The binder covered a patch of helices and loops on a NIFU-like protein from the Rhizobium/Agrobacterium group, running from the target's N-terminus to a neighboring strand. A 94-residue minibinder, it met this surface mainly through its own strands.

Target sequence: MDDIYNTKILEFAGNIVRVGALSNADAVAEKHSRLCGSRLKAFVTVDGEKVTDFSQELRACALGQASASIMARHVVGASFTEIRKARADMLAMLKDGGEGPQGRFEDLRYLMPVKDYKARHASTMLILEALCDCLDQVEARQSALAG

Starting binder sequence: MKRARTKSGRILELISAKSESNSDLILIFRIGEYVFFVYRRSSGGIGIFMNLLILEDPEDPIFGPVEVSLVNVPLDISDEELIEVMDRMVEEAQ

Backbone model:
């Protein structure tokens, strides 16, 4: 456990931003980790295929707070493609030895030591899973309106 | 100091002290089922981040959230005051 709780991770976990709800959210999604009891609700507004505002409500362990903090600092202005790539790259980093997210969400690579602690993977993924659920809701609604 | 009794009678244990490559020190303390990560903050001062110990496993322990998980204290805090802060954090979490 000692290698994953470094100063950088603790700084992210202790400086979480964008906590609260959005009354005008275009999508809301909640995810939880059964193993540690962490849960996270993500609120987004969108314009086209871009996130224009974000907030979150969460009760998470240090790792879940760290990943949520990193995403919260950079997600406004991100395209749907960027967010989905971040999820895929993070999962590959944890499970398949991938290099991890690049660019906008590159600070997620500070969580690379978690790759060796399989029970922790779900906690670090909560924010990404919640965000992608939000994007899926938006796209489903856009498809329904177009048809 | 590896063990201390708090003013409320709880037992505080230092379970890890680890240096990062940039000379940062991270201390890990335990009171009962609560674990504390104590570290120097980049903004100055000392961060005390508390989690609940859900599963005790020497290879892969599992921590869970608590209602109030972070307290910030001055860099020059005394050991006695640091212990009192952690003791109070446990009291408020219960």
């Amino acid at each position: 456990m000692d290698d994953i709780y470094n100063t950088k991770i603790l700084e992210f976990a202790g400086n979480i931003v964008r906590v609260g709800a959005l009354s005008n959210a275009d999508a809301v999604a909640e995810k939880h980790s059964r193993l540690c009891g962490s849960r996270l609700k993500a609120f987004v507004t969108v314009d086209g295929e871009k996130v224009t505002d974000f907030s979150q409500e969460l009760r998470a362990c240090a790792l879940g707070q760290a990943s949520a903090s990193i995403m919260a600092r950079h997600v406004v202005g991100a395209s749907f493609t960027e967010i989905r790539k971040a999820r895929a790259d993070m999962l590959a980093m944890l499970k398949d030895g991938g290099e991890g997210p690049q660019g906008r969400f590159e600070d997620l690579r500070y969580l690379m030591p978690v790759k060796d602690y399989k029970a922790r993977h779900a906690s670090t993924m909560l924010i990404l899973e919640a965000l992608c659920d939000c994007l899926d809701q938006v796209e489903a609604r856009q498809s329904a309106l177009a048809g | 100091m590896k063990r201390a009794r708090t003013k409320s009678g709880r037992i505080l244990e230092l379970i890890s002290a680890k240096s990062e490559s940039n000379s940062d020190l991270i201390l890990i303390f335990r009171i009962g089922e609560y674990v504390f990560f104590v570290y120097r903050r980049s903004s100055g001062g000392i961060g005390i981040f508390m989690n609940l110990l859900i599963l005790e496993d020497p290879e892969d322990p599992i921590f869970g959230p608590v209602e109030v998980s972070l307290v910030n204290v001055p860099l020059d805090i005394s050991d006695e005051e640091l212990i009192e802060v952690m003791d109070r954090m446990v009291e408020e979490a219960q």

All structures and effects on binding were computational predictions, not measurements. Each candidate was made from the incumbent, the best design so far, and compared with it.

## Candidate 1: S8D/I62P

The binder's loop residue S8 had no steady target contact, while I62, in strand 6, rested against target L35 and C36. S8D/I62P was predicted to disfavor complex formation and was dropped. No reliable pose emerged. Proline may have distorted the strand, though neither replacement was tested alone.

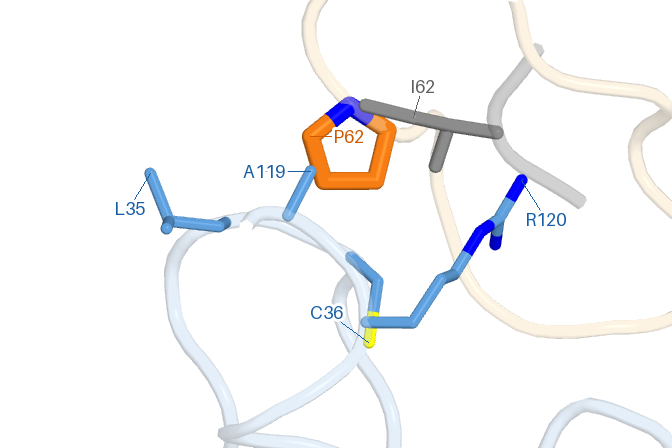
I62P, with the old side chain gray, the new one orange, and target L35, C36, A119 and R120 blue. Only one of the repeated predictions is pictured each time, with dashes for its possible hydrogen bonds; the discussion ignores those that don't recur across predictions.

## Candidate 2: S16R/D60T

S16, in strand 2, grazed target D2, and loop residue D60 touched target Y117 and formed a salt bridge with R120. S16R/D60T had a roughly neutral influence on modelled binding, so the incumbent stayed. T60 kept only the Y117 contact, while R16 paired with D2. One salt bridge may have compensated for the other.

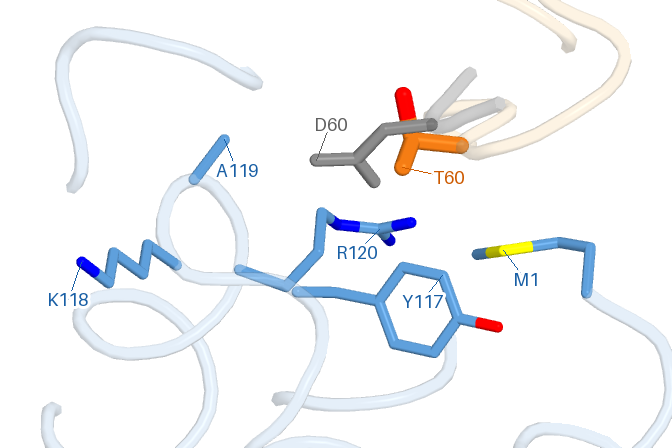
D60T beside target Y117 and R120.

## Candidate 3: F37P/P65V

F37, in strand 4, lay against target Y5 and L10, and P65, in strand 6, against target G37, S38, R59 and A60. Introducing F37P/P65V brought a steep decline in predicted binding. The binder could not be placed with confidence. Proline at 37 removed both an aromatic ring and a backbone hydrogen bond donor, a plausible cost, though V65 may have contributed.

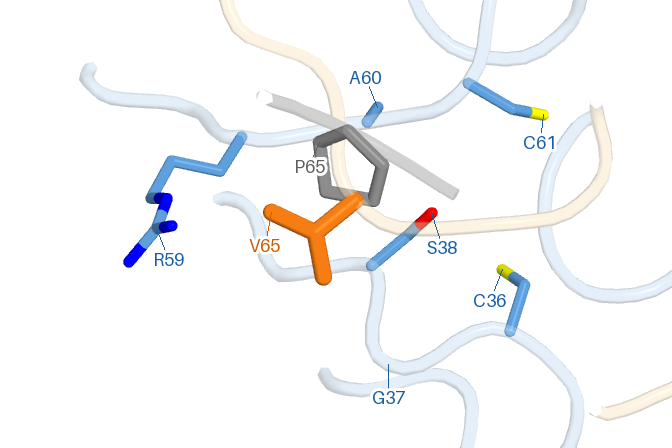
P65V near target G37, S38, R59 and A60.

## Candidate 4: K18P/L70A

K18, in strand 2, hydrogen bonded to the backbone of target D2, and loop residue L70 covered target G14. Compared with the incumbent, K18P/L70A was predicted to reduce affinity. Without a dependable pose, the possible costs of a disturbed strand and a smaller hydrophobic side chain could not be separated.

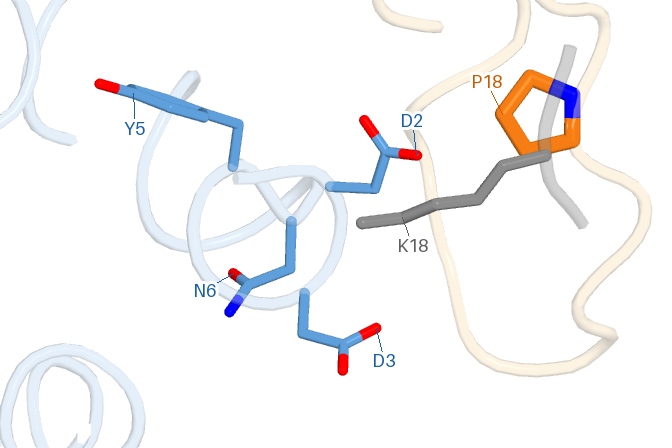
K18P near target D2, D3, Y5 and N6, with the variant laid onto the earlier design's pose.

## Candidate 5: I28V/R40P

I28, in strand 3, touched target M1, while R40, in strand 4, only brushed target T7 and E11. I28V/R40P amounted to a neutral change for computed binding and was not kept. Neither new residue held a steady contact, suggesting that the old ones had added little. Even a strand proline was tolerated here.

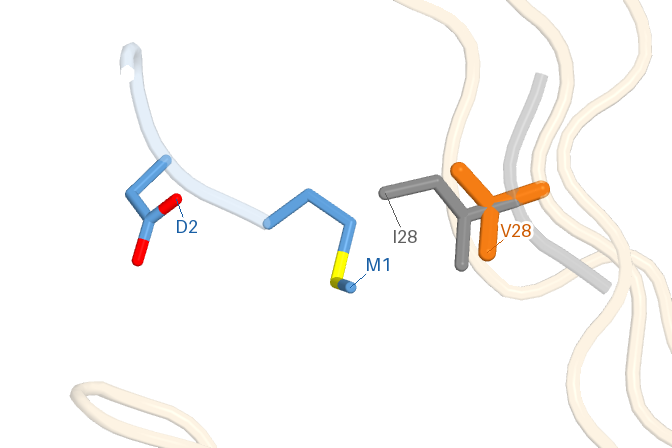
I28V near target M1 and D2.

## Candidate 6: I28W/L75K

The incumbent was still the starting design, with I28 against target M1 and loop residue L75 making no steady contact. I28W/L75K was predicted to favor complex formation, and the candidate became the incumbent. W28 spread across target M1, D2 and Y5, while K75 remained unengaged. Binder V66 also gained a backbone hydrogen bond with target A60, though some contacts elsewhere were lost. The broad indole ring offered a plausible explanation, but was not tested alone.

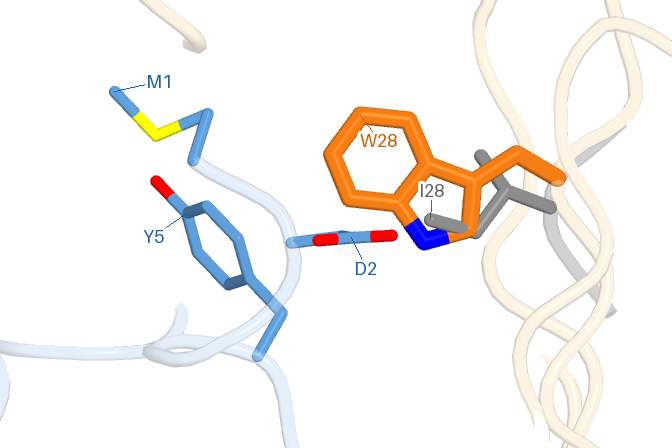
I28W beside target M1, D2 and Y5.

## Candidate 7: R41D

R41, in strand 4, formed a salt bridge with target E11 and a hydrogen bond with N15. Within this binding region, R41D disfavored modelled binding. D41 made neither interaction and set a negative charge beside E11, probably turning attraction into repulsion.

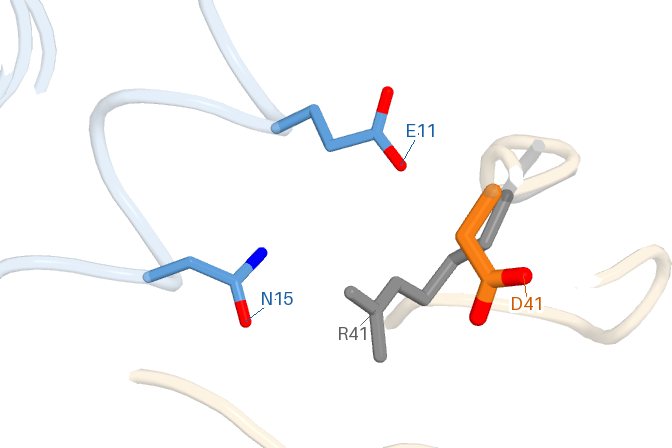
R41D beside target E11 and N15.

## Candidate 8: W28H/R41H

W28 covered target M1, D2 and Y5, and R41 engaged target E11 and N15. With W28H/R41H came a large decline in expected binding. H28 had no steady contact, and H41 merely skimmed target E11, G14 and N15. Smaller and mostly uncharged, histidine probably supplied neither tryptophan's surface nor arginine's reach and charge.

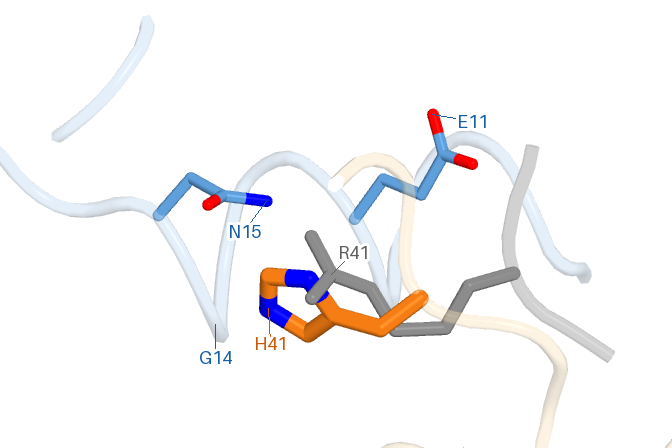
R41H near target E11, G14 and N15.

## Candidate 9: Y39F/G64I

Y39, in strand 4, sat against target T7, L10 and E11 and hydrogen bonded to the L10 backbone. G64, in strand 6, grazed target C36 and C61. Relative to the incumbent, Y39F/G64I was predicted to enhance affinity greatly, and both replacements were carried forward.

F39 kept the packing without the hydrogen bond. I64 lightly touched target C36, R59, A60 and C61, and its neighbor F63 gained a backbone hydrogen bond with target A62. Isoleucine favors strands far more than flexible glycine does and may have steadied this segment, although the gain could not be assigned to either replacement.

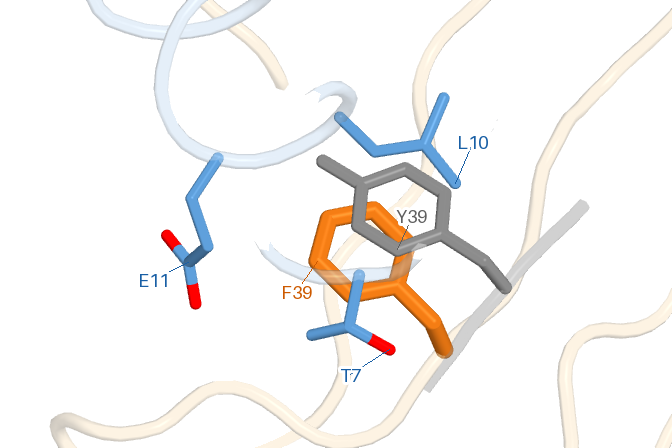
Y39F beside target T7, L10 and E11.

## Candidate 10: K18P

In the new incumbent, K18 only brushed target D2, D3 and Y5. K18P was predicted to strongly disfavor complex formation. P18 made no steady contact, and nearby binder E20 lost its hold on target T7, which binder D24 and I26 contacted instead. Proline may have distorted strand 2, or lysine itself may have mattered.

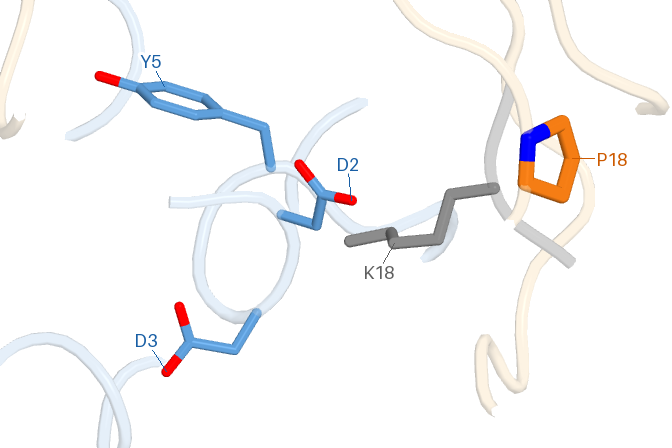
K18P near target D2, D3 and Y5.

## Candidate 11: K18L

K18L exchanged the same lysine, with its light contacts, for a hydrophobic residue that strands readily accept. This replacement strongly disfavored computed binding to the target, even though L18 packed against target D2. Backbone distortion thus seemed an incomplete explanation at this position. Both leucine and proline removed a positive charge near the acidic D2 and D3, a possible shared cause.

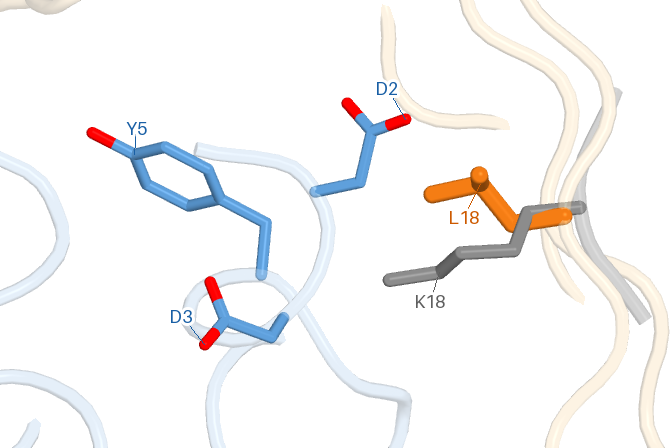
K18L near target D2, D3 and Y5.

## Candidate 12: I46R

I46, in strand 5, had no lasting contact with the target. Introducing I46R gave an improvement in predicted binding and a new incumbent. R46 made no steady contact either. Elsewhere, binder V68 gained a backbone hydrogen bond to target Q65, and binder F49 lost touch with target L10. These contacts did not clearly explain the gain.

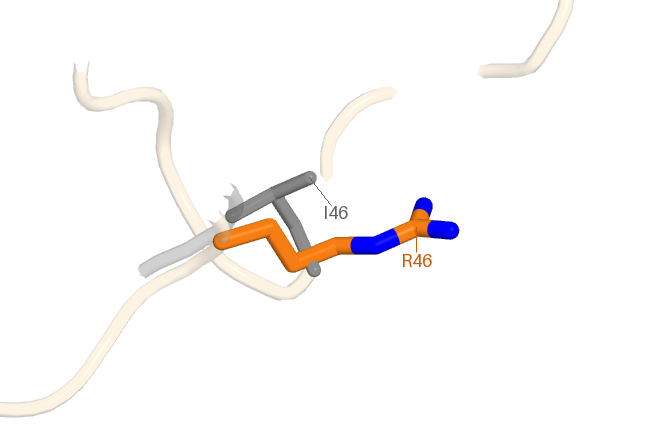
I46R, with no target residue close enough to be drawn.

## Candidate 13: R41A/P61M

R41 held its salt bridge with target E11, and loop residue P61 leaned on target M1. Against the incumbent, R41A/P61M was predicted to reduce affinity sharply. The binder took a different pose, in which M61 still touched M1 but A41 had no steady partner. Losing arginine's charge, proline's rigidity or both may have been responsible.

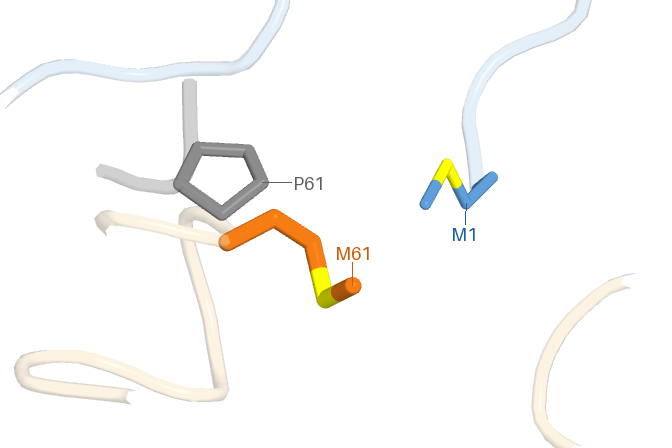
P61M beside target M1, with the old binder laid onto the new pose.

## Candidate 14: D60E

D60 formed a salt bridge with target R120, and D60E lengthened it by one carbon. This counted as a major downgrade to modelled binding. E60 scarcely touched R120, and binder P61 and I62 lost their respective contacts with target M1 and R120. Since S16R/D60T had tolerated losing the bridge in an earlier design, disturbed local geometry may have mattered as well.

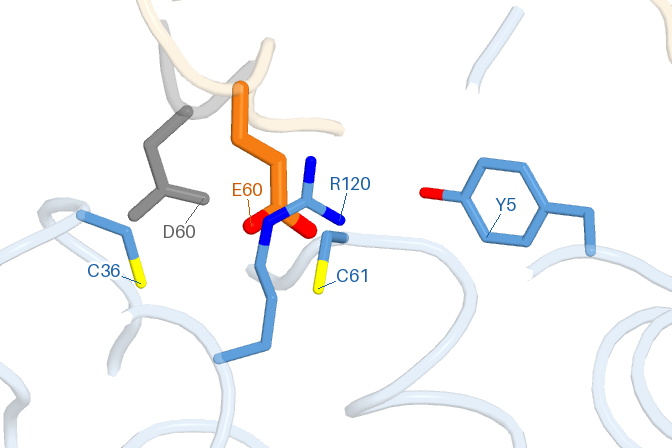
D60E near target Y5, C36, C61 and R120, with the old binder laid onto the new pose.

## Candidate 15: D60M/I62Q

D60 paired with target R120, while I62 nestled against target C36 and R120. D60M/I62Q was predicted to heavily disfavor complex formation. In a shifted pose, M60 touched C36 and R120, and Q62 hydrogen bonded to target S38 and the C36 backbone. The new contacts apparently did not make up for the original charge pairing and hydrophobic fit.

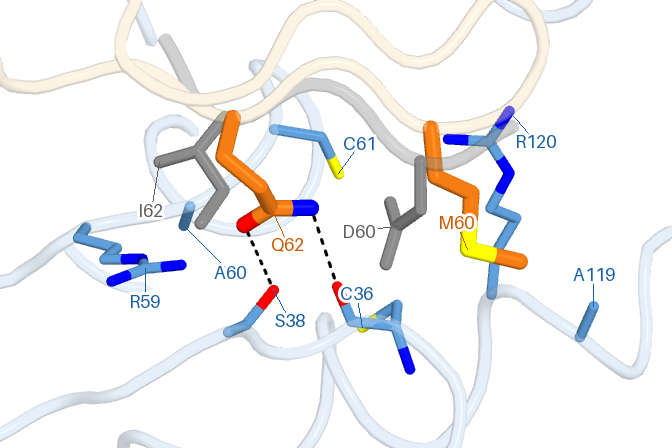
D60M/I62Q near target C36, S38, A60 and R120, with the old binder laid onto the new pose.

## What the predictions favored

The best design was candidate 12, carrying I28W/Y39F/I46R/G64I/L75K. Its predicted binding was far better than that of the starting design, and its interface was modelled with confidence.

Final binder sequence: MKRARTKSGRILELISAKSESNSDLILWFRIGEYVFFVFRRSSGGRGIFMNLLILEDPEDPIFIPVEVSLVNVPKDISDEELIEVMDRMVEEAQ

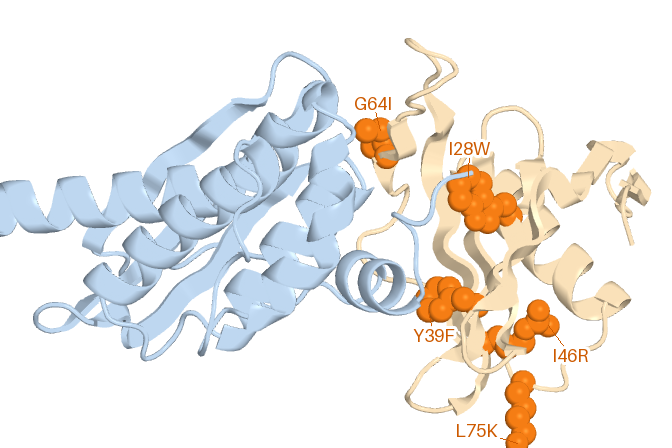
The final complex, with the target pale blue, the binder pale orange and side chains that differ from the start as orange spheres.

The predictions favored aromatic side chains at binder positions 28, 37 and 39, covering target Y5, T7, L10 and E11, with no need for a hydroxyl at 39. Beside them, a hydrophobic stretch from I62 to P65 lay over target C36, C61 and A62, supported by backbone hydrogen bonding, while binder E20 hydrogen bonded to target T7.

Around this core, they favored complementary charges: binder K18 near target D2 and D3, R41 opposite target E11, and the short D60 opposite target R120. Arginine at 46 also helped, for unclear reasons. They argued against removing the positive charge at 18 or 41 and against lengthening residue 60. Less certainly, because the evidence came from paired replacements, they also disfavored histidine at 28, proline at 37, and proline or glutamine at 62.